# A nanobody interface on a Giardia ARF GAP

The target is an ARF GAP from Giardia intestinalis, possibly a single domain of the protein. Its binding site combines a helical stretch with a neighbouring strand and loops. The binder is a 126-residue nanobody, and both chains are numbered sequentially, without an antibody numbering scheme.

Target sequence: MESDPLRNRLLAAQKATGTTCFDCGAKNPTWASIKLGIFLCMSCAGRHRSYGTHISFVRSLTLDKWTEDQVQLVEVGGNDSLLQYLQQEGISRPLQYQQTDLSSYRELLQERAAASYRNADPQKQSSSASSGSKAQPQAVVNTMVEDSPYRRTLGKIVRLE

Starting nanobody: EVQLVESGGGLVQAGDSLRLSCTASGRIPSDSLLAWFRQAPGKEREFVSVIDPKYDMTDYADSVRGRFSISADSAKNTVYLQMNSLKPEDTAVYYCAVARPGNVDLADLDILVDHWGQGTQVTVSS

Folding the sequences together gives this model.
């Protein structure tokens, strides 16, 4: 355990930027949605699996193997990063993942990870021109999902009639 | 009424394996979590492992990760705990549990438990 530097970085990122589940607030989440850079409890990660991997790709911080690229995405992301993005785009919580286009945010994290790698290795550094100019906010489609009371974050299942 | 009966405990030596079983009588809601807890002498009961069979999701306490494996057989109403590379500190009474899904820290999963088993003793000698 102590000899896995990727796992150590991953756990440090969780403690720094993912102390609670992004969706429900449960403490000490042990899962993450990699391409969204958020941390989730097991129950919320289970729901994310039903959305499909192009919407949310979840892995366990402790049970799955992670690549350098995957760890970098959660390191440059974090729960607060997505929260800030949603606020800037006027997207309300609870987030309706299947009805919200987050492709621009996923691209933003990819660009952050690429920029972080270039800054850490100056020999690979080339002009990163236009990487910021490719970002286009995609918050327009979220206008009709702000009133979703089904998304309970209290940790109980509500049976609707 | 749901009743949970654990079996498979015993006395083993360090490095040995054991497989615990827990069979439910009665119906368990399909969205239930199935879990194992343990209580060592003089200590509080602690979380060991959990499975959400609906999503095929599992999790483990740090102290057992990589050595223990949880699984479920819905046709038999049974949850299993495969315990490998046992250590003396694994000595405890092991309890099976059925829990509601919820948004709690795994260390606090006991808050969501609706049904407890009677426990089975596991003793690991050096």
């Amino acid at each position: 355990m102590e000899s896995d530097p990727l796992r150590n970085r991953l756990l440090a990122a969780q403690k720094a930027t993912g102390t609670t589940c992004f969706d429900c607030g449960a403490k000490n989440p042990t899962w993450a949605s990699i391409k969204l850079g958020i941390f989730l409890c097991m129950s919320c990660a289970g729901r994310h699996r039903s959305y499909g991997t192009h919407i949310s790709f979840v892995r366990s911080l402790t049970l799955d193997k992670w690549t350098e690229d995957q760890v970098q995405l959660v390191e440059v992301g974090g729960n607060d990063s997505l929260l800030q993005y949603l606020q800037q785009e006027g997207i309300s919580r609870p987030l309706q993942y299947q009805q919200t286009d987050l492709s621009s945010y996923r691209e933003l994290l990819q660009e952050r990870a690429a920029a972080s790698y270039r800054n850490a290795d100056p020999q690979k550094q080339s002009s990163s021109a236009s990487s910021g100019s490719k970002a286009q906010p995609q918050a327009v489609v979220n206008t009709m999902v702000e009133d979703s009371p089904y998304r309970r974050t209290l940790g109980k299942i509500v049976r609707l009639e | 009424e749901v009743q949970l009966v654990e079996s498979g405990g015993g006395l083993v030596q360090a490095g040995d394996s054991l497989r615990l079983s827990c069979t439910a009588s009665g119906r368990i809601p399909s969205d239930s979590l199935l879990a194992w807890f343990r209580q060592a002498p003089g200590k509080e009961r602690e979380f060991v492992s959990v499975i959400d069979p609906k999503y095929d999701m599992t999790d483990y306490a740090d102290s057992v990760r990589g050595r223990f494996s949880i699984s479920a057989d819905s046709a038999k109403n049974t949850v299993y705990l495969q315990m490998n590379s046992l250590k003396p500190e694994d000595t405890a009474v092991y309890y099976c549990a059925v829990a509601r899904p919820g948004n709690v820290d795994l260390a606090d999963l006991d808050i969501l438990v609706d049904h407890w088993g009677q426990g089975t003793q596991v003793t690991v000698s050096s």

The target's helix presents M42, S43, A45, G46, R49 and S50, its strand W31, and its loops C24, A26, K27, N28, T30, T62 and L63. At the start, the binder's CDR2 covers the helix, CDR3 meets target C24, K27 and N28, and framework residues reach target T62 and L63.

All structures and binding effects here are computed, and none has been tested by experiment. Each round makes substitutions in the parent, the best design up to that point, and is judged against it.

## The CDR3 contacts and the helix edge

Round 1 makes D52R/D105Q. Binder D52 only grazes target M42, while D105 lies against target K27 and N28 and hydrogen-bonds to N28. Predicted affinity decreases sharply. The variant has no reliable modeled placement, so contacts cannot show whether the bulkier arginine, the loss of two negative charges or something else is responsible.

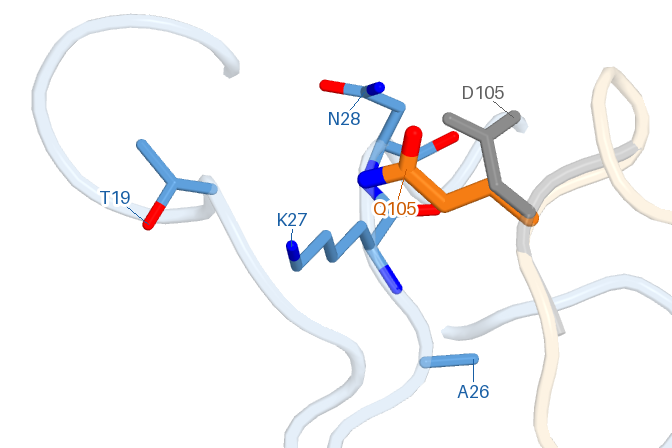
D105Q by target K27 and N28, overlaid on the parent's pose, with the old side chain gray, the new one orange and target residues blue. These views use one predicted model apiece and draw its polar contacts as dashes; only those that persist from model to model count as bonds in the text.

In round 2, D56H/N103V, binder D56 starts at the fringe of target R49, and N103 rests on target C24 with a hydrogen bond to its backbone. The variant is a far poorer predicted binder, and its position on the target is uncertain. Valine has no side-chain hydrogen-bonding group and histidine removes an acid near an arginine, so either could contribute.

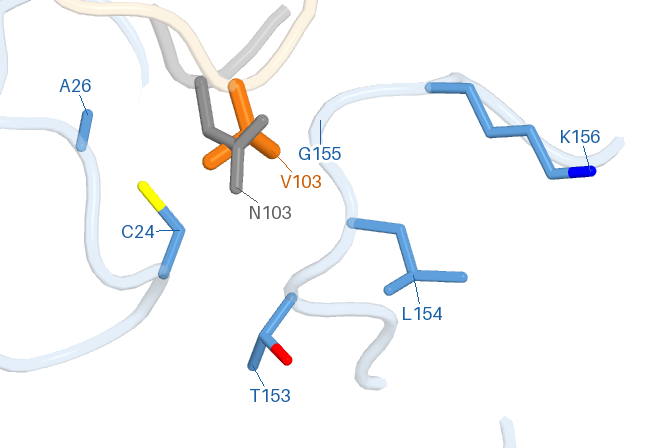
N103V near target C24 and A26, overlaid on the parent's pose.

Round 3 combines L33I/Y55F/N103D. Binder L33 touches target M42, Y55 covers target G46 and R47, and N103 bonds to the backbone of target C24. Computed binding goes down steeply, with no dependable complex to inspect. Aspartate lacks asparagine's hydrogen-bond donor, a possible cost, but the three effects cannot be separated.

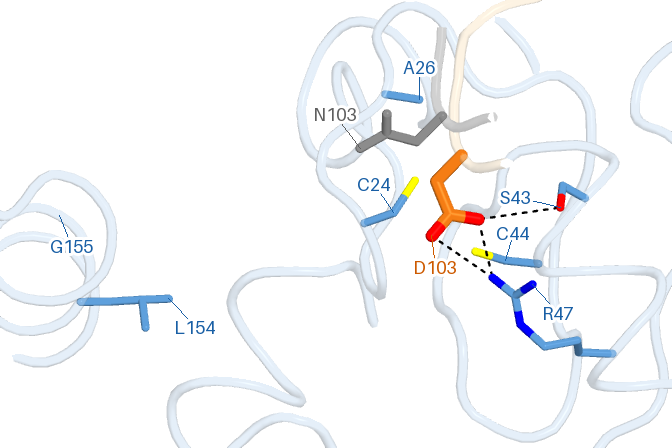
N103D among target C24, A26, S43 and R47.

Round 4 makes L33M/D105Q, replacing the leucine against target M42 and the aspartate against target K27 and N28. Predicted affinity increases greatly, and this variant becomes the parent. The nanobody repositions: M33 has no consistent target contact, Q105 lies along K27 and keeps the hydrogen bond to N28, and binder D59 gains one to target W31. The N28 bond evidently needs no negative charge. The gain may come from better overall seating, though neither substitution can take the credit alone.

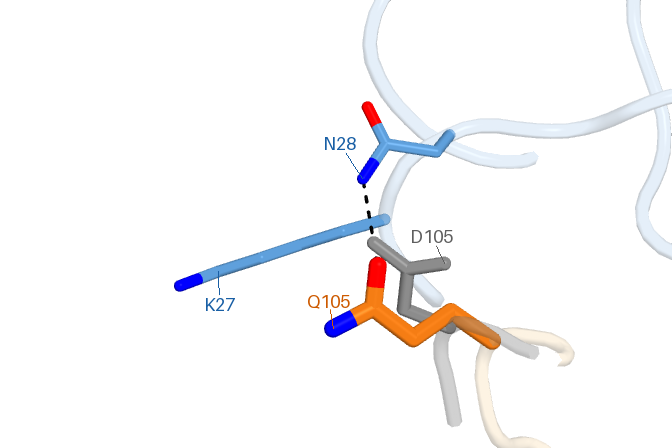
D105Q beside target K27 and N28.

Round 5 brings D52R/N103S. In the parent, binder D52 is marginal to target M42 and N103 rests on target C24. The pair is predicted to be strongly deleterious. In a changed orientation, R52 contacts M42 and hydrogen-bonds to the backbone of target S43, S103 stays on C24, and binder M33 reaches S43. These added contacts do not explain the loss, a reminder that a busier interface need not be a better one.

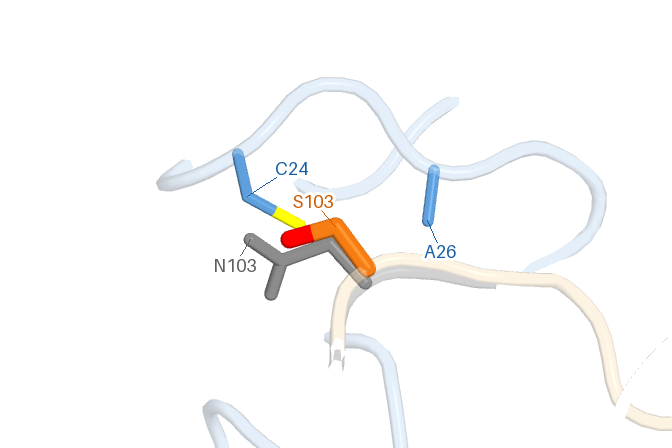
N103S by target C24 and A26, with the parent overlaid on the new pose.

## The CDR2 core and its surroundings

Round 6 is M57D/Q105S. Binder M57 nestles among target W31, M42, A45, G46 and R49, and Q105 contacts target K27 and bonds to N28. Computed binding goes down heavily, and no trustworthy placement emerges. Putting a short, charged side chain into a largely nonpolar patch is probably costly, even with R49 nearby. Serine may also be too short to reach N28.

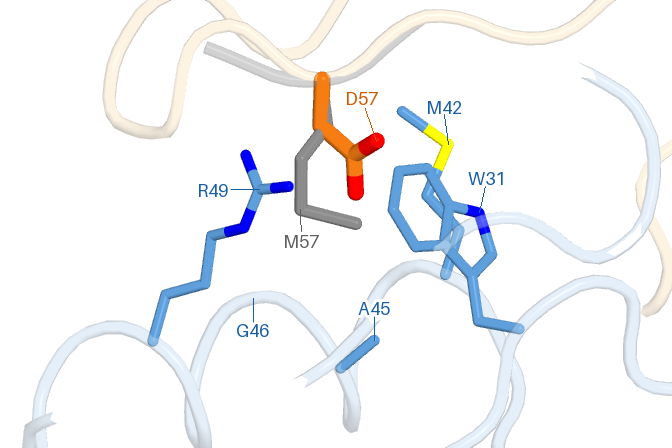
M57D among target W31, M42, A45, G46 and R49, overlaid on the parent's pose.

Round 7 applies D52R/T58K/V104A to three lightly engaged binder residues. D52 skims target M42, T58 skims target W31, M42 and L63, and V104 skims target A26. The result is a much poorer predicted binder with an unresolved binding mode. The old contacts are too faint to account for this.

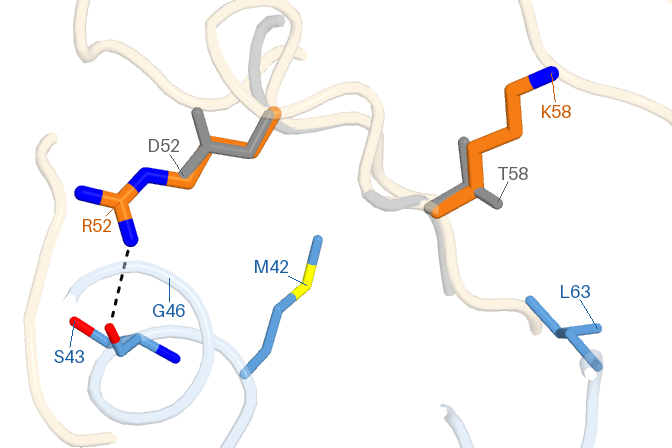
D52R and T58K near target M42, S43, G46 and L63.

In round 8, I51V/L106P, binder I51 has only glancing contact with target M42, as L106 does with target T30. The substitutions are predicted to be very harmful, and the model gives no clear docking position. The cause may lie within the nanobody, since proline restricts the CDR3 backbone and valine offers less bulk to support CDR2.

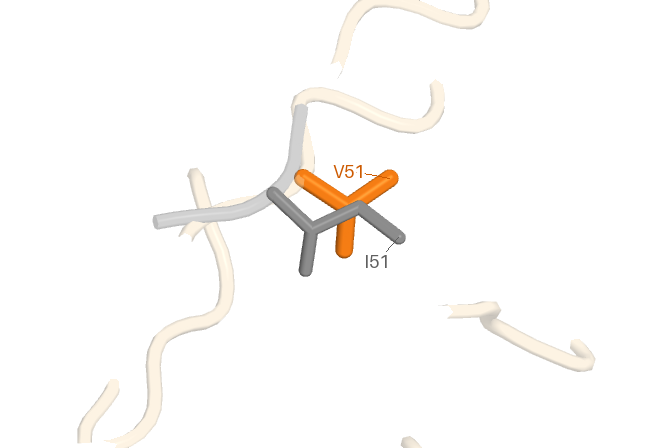
I51V, with no target residue close enough to be drawn.

Round 9 turns two CDR2 acids into amides with D52N/D56Q. Binder D52 brushes target M42, and in this parent the backbone of D56 hydrogen-bonds to target R49. Predicted affinity decreases substantially, leaving the complex poorly defined. A backbone bond could in principle survive the exchange, so the aspartates may instead matter for loop shape or for charge near R49.

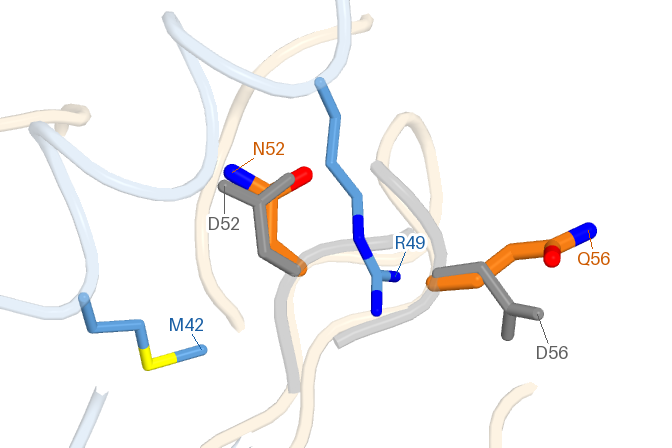
D52N and D56Q near target M42 and R49, overlaid on the parent's pose.

## The helix face around target G46 and R49

Round 10 makes Y55F/N103S. Binder Y55 lies over target G46 and R47 with a backbone hydrogen bond to R49, and N103 sits against target C24. The pair is predicted to be beneficial and is carried forward. As the binder resettles, F55 lies over G46 and R49 and keeps the backbone bond, while S103 remains on C24. Glycine leaves a flat spot on a helix, and a ring without a hydroxyl may fit it more comfortably. Both substitutions appeared earlier in unfavorable combinations, so their partners seem to matter.

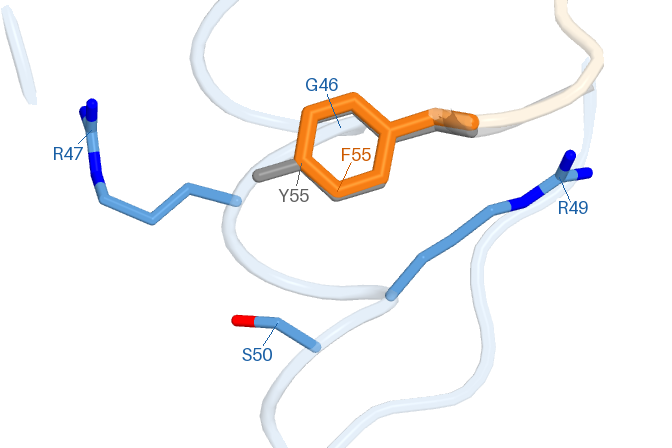
Y55F beside target G46, R47, R49 and S50.

Round 11 tests D56Y/L106I, where binder D56 makes its backbone bond to target R49 and L106 is just within reach of target T30. Computed binding goes down sharply, and the variant cannot be placed with assurance. Like histidine and glutamine before it, tyrosine at 56 removes the acid, though the branched isoleucine could also disturb CDR3.

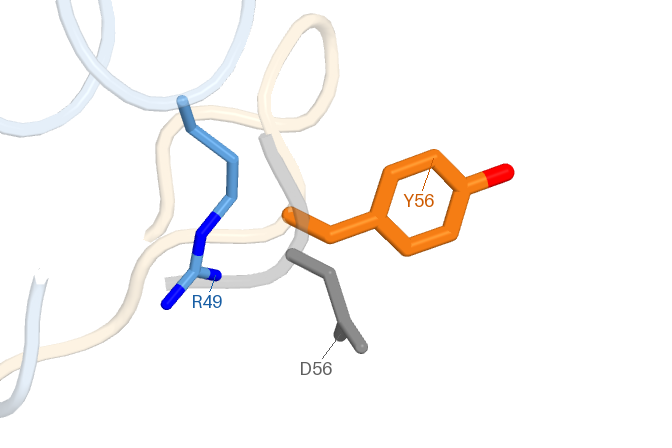
D56Y next to target R49.

Round 12 introduces M57F/L106S. Binder M57 fills the patch formed by target W31, M42, A45, G46 and R49, and L106 grazes target T30. This is a far poorer predicted binder, without a credible bound arrangement. Taken with round 6, it suggests that the patch needs methionine's flexible shape as well as its nonpolar character, although position 57 never changes alone.

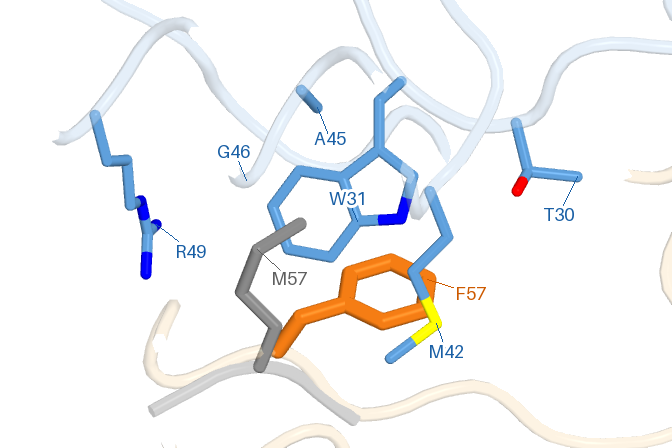
M57F among target W31, M42, A45, G46 and R49, overlaid on the parent's pose.

In round 13, F55M/P101T, binder F55 spans target G46 and R49, and P101 lightly meets target S43. Predicted affinity decreases by a wide margin. In the adjusted complex, M55 keeps G46 and the backbone bond to R49 but no longer lies against that arginine, while T101 only brushes target S43 and R159. Losing the ring's broad face is a plausible cause, as is loosening CDR3 by removing proline.

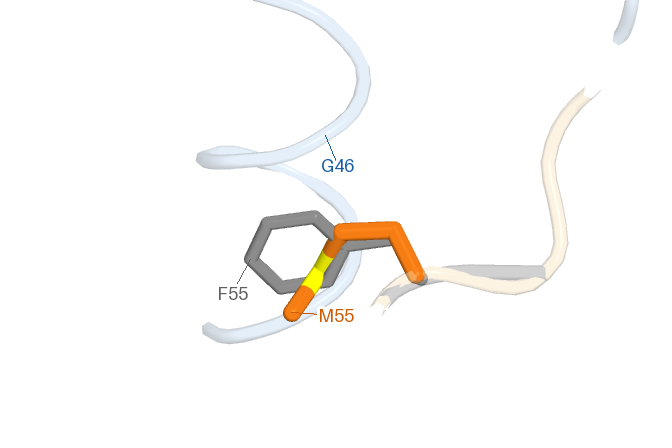
F55M at target G46, with the parent overlaid on the new pose.

Round 14 makes F55G/D56V. Binder F55 covers target G46 and R49, and both binder residues bond to R49 through their backbones. The change is predicted to be severely deleterious, and no placement is convincing. Glycine removes the ring and valine the acid, which probably leaves this turn less able to hold the helix.

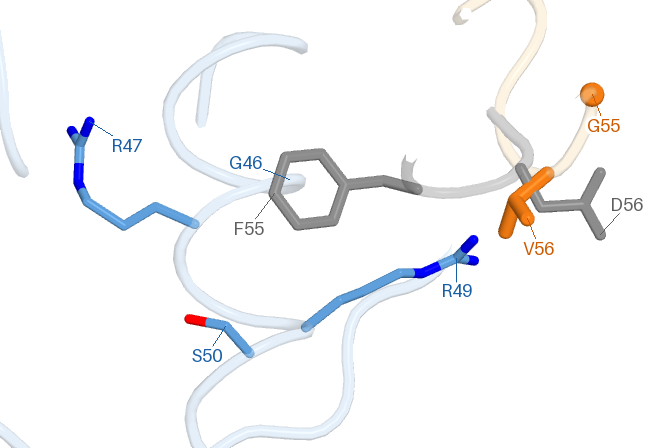
F55G and D56V by target G46, R47, R49 and S50, overlaid on the parent's pose.

## The polar contacts and the rim

Round 15 is D59S/P101A. Binder D59 hydrogen-bonds to target T30 and W31, whereas P101 is peripheral to target S43. Computed binding goes down markedly, and the binding mode is left in doubt. Serine is shorter than aspartate and probably cannot bridge both partners, though the lost proline may contribute too.

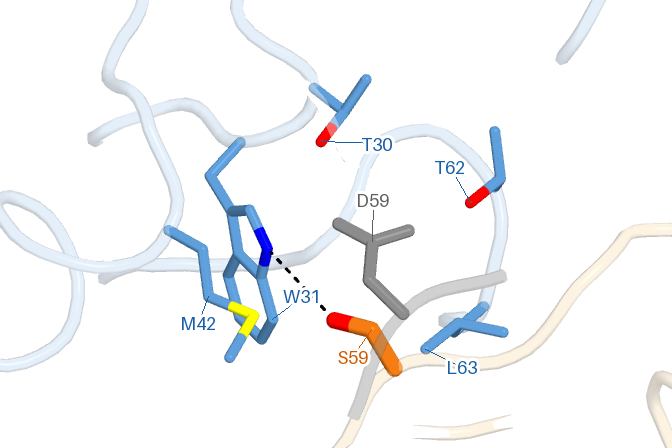
D59S near target T30, W31, T62 and L63.

Round 16, F55Y/Q105D, restores two starting residues. Binder F55 lies on target G46 and R49, and Q105 contacts target K27 and bonds to N28. The variant is a poorer predicted binder. The nanobody moves, with Y55 lying against R47 instead of R49 while retaining G46 and its backbone bond. D105 touches both K27 and N28 and still bonds to N28. The result agrees with rounds 4 and 10 in favoring phenylalanine and glutamine, without apportioning the effect between them.

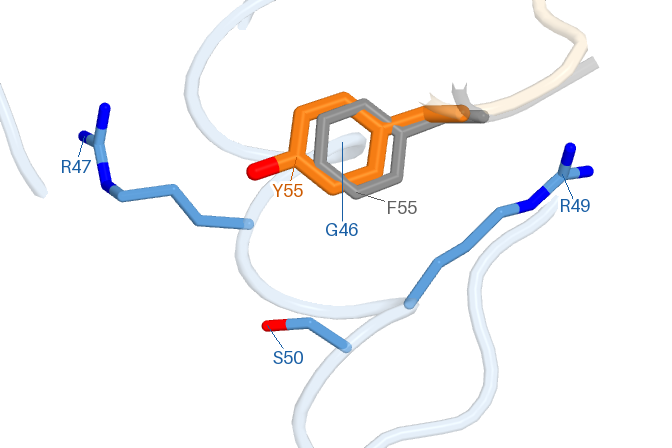
F55Y beside target G46, R47, R49 and S50.

Round 17 repeats D52R/T58K/V104A, now on a parent carrying F55 and S103. Binder D52 grazes target M42, T58 grazes target W31, M42 and L63, and V104 grazes target A26. Predicted affinity increases, and the variant becomes the parent. With the binder reseated, R52 lies against M42 and hydrogen-bonds to the backbone of target S43, and F55 extends to target S50. K58 and A104 remain marginal.

Arginine's long stem and polar tip suit these contacts, but it made the same ones in round 5, when computed binding went down. Moreover, the unfavorable round 7 variant differs from this one only at binder positions 55 and 103. The benefit therefore appears to depend on F55, S103 or both.

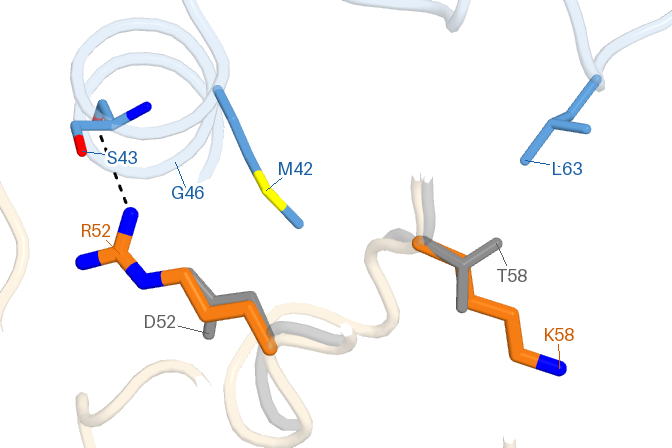
D52R and T58K near target M42, S43, G46 and L63, with the parent overlaid on the new pose.

Round 18 makes D59S/D108T/I111V. Binder D59 bonds to target T30 and W31, while D108 and I111 have no persistent target contact. The set is predicted to be highly harmful and yields no well-defined complex. D59S is shared with round 15 and is the only substitution here at a direct contact, making it the likeliest cause, although effects on CDR3 shape remain possible.

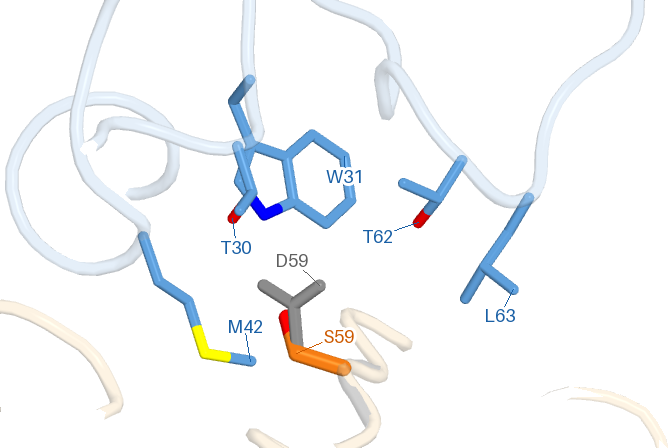
D59S near target T30, W31, T62 and L63, overlaid on the parent's pose.

## The interface as a whole

The best design is that of round 17, carrying L33M/D52R/Y55F/T58K/N103S/V104A/D105Q. It is a far better predicted binder than the starting nanobody, and its interface is modeled with confidence.

Final nanobody: EVQLVESGGGLVQAGDSLRLSCTASGRIPSDSMLAWFRQAPGKEREFVSVIRPKFDMKDYADSVRGRFSISADSAKNTVYLQMNSLKPEDTAVYYCAVARPGSAQLADLDILVDHWGQGTQVTVSS

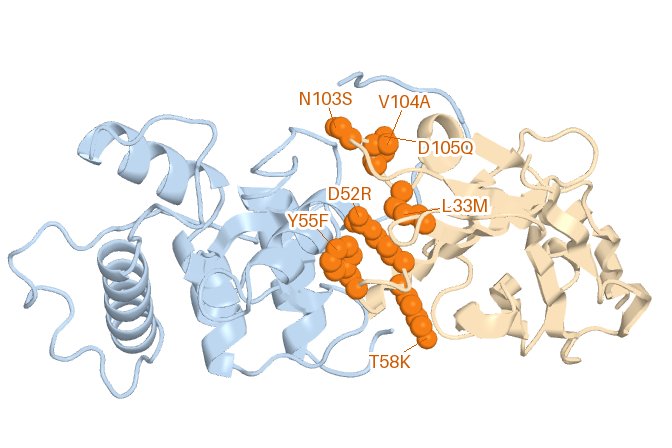
The final complex, with the target pale blue, the binder pale orange and side chains that differ from the start as orange spheres.

The predictions favor an interface built on CDR2. They point to a flexible, nonpolar methionine at binder position 57 for the patch around target W31 and M42, and a phenylalanine at 55 over target G46, R49 and S50. Aspartate is favored at 59, bonding to target T30 and W31, and at 56, where the backbone bonds to target R49. Arginine at 52 can reach target M42 and S43, but is favored only in the company of F55, K58, S103 and A104.

In CDR3, the predictions favor a small polar serine at 103 against target C24 and a neutral glutamine at 105 for target K27 and N28, with the backbone of G102 bonding to target S43. Binder V50 against target M42, and Y60 and R65 at the target's T62 and L63 loop, complete the interface but were never varied.

The models argue against a charge or a rigid ring at binder position 57, loss of the ring at 55, and replacement of D56 or D59. They also counsel care with P101 and L106, which hardly contact the target but may shape CDR3. Because every round changes several residues, these preferences are inferences from combinations, and the same substitutions can be predicted to be harmful in one parent and helpful in another.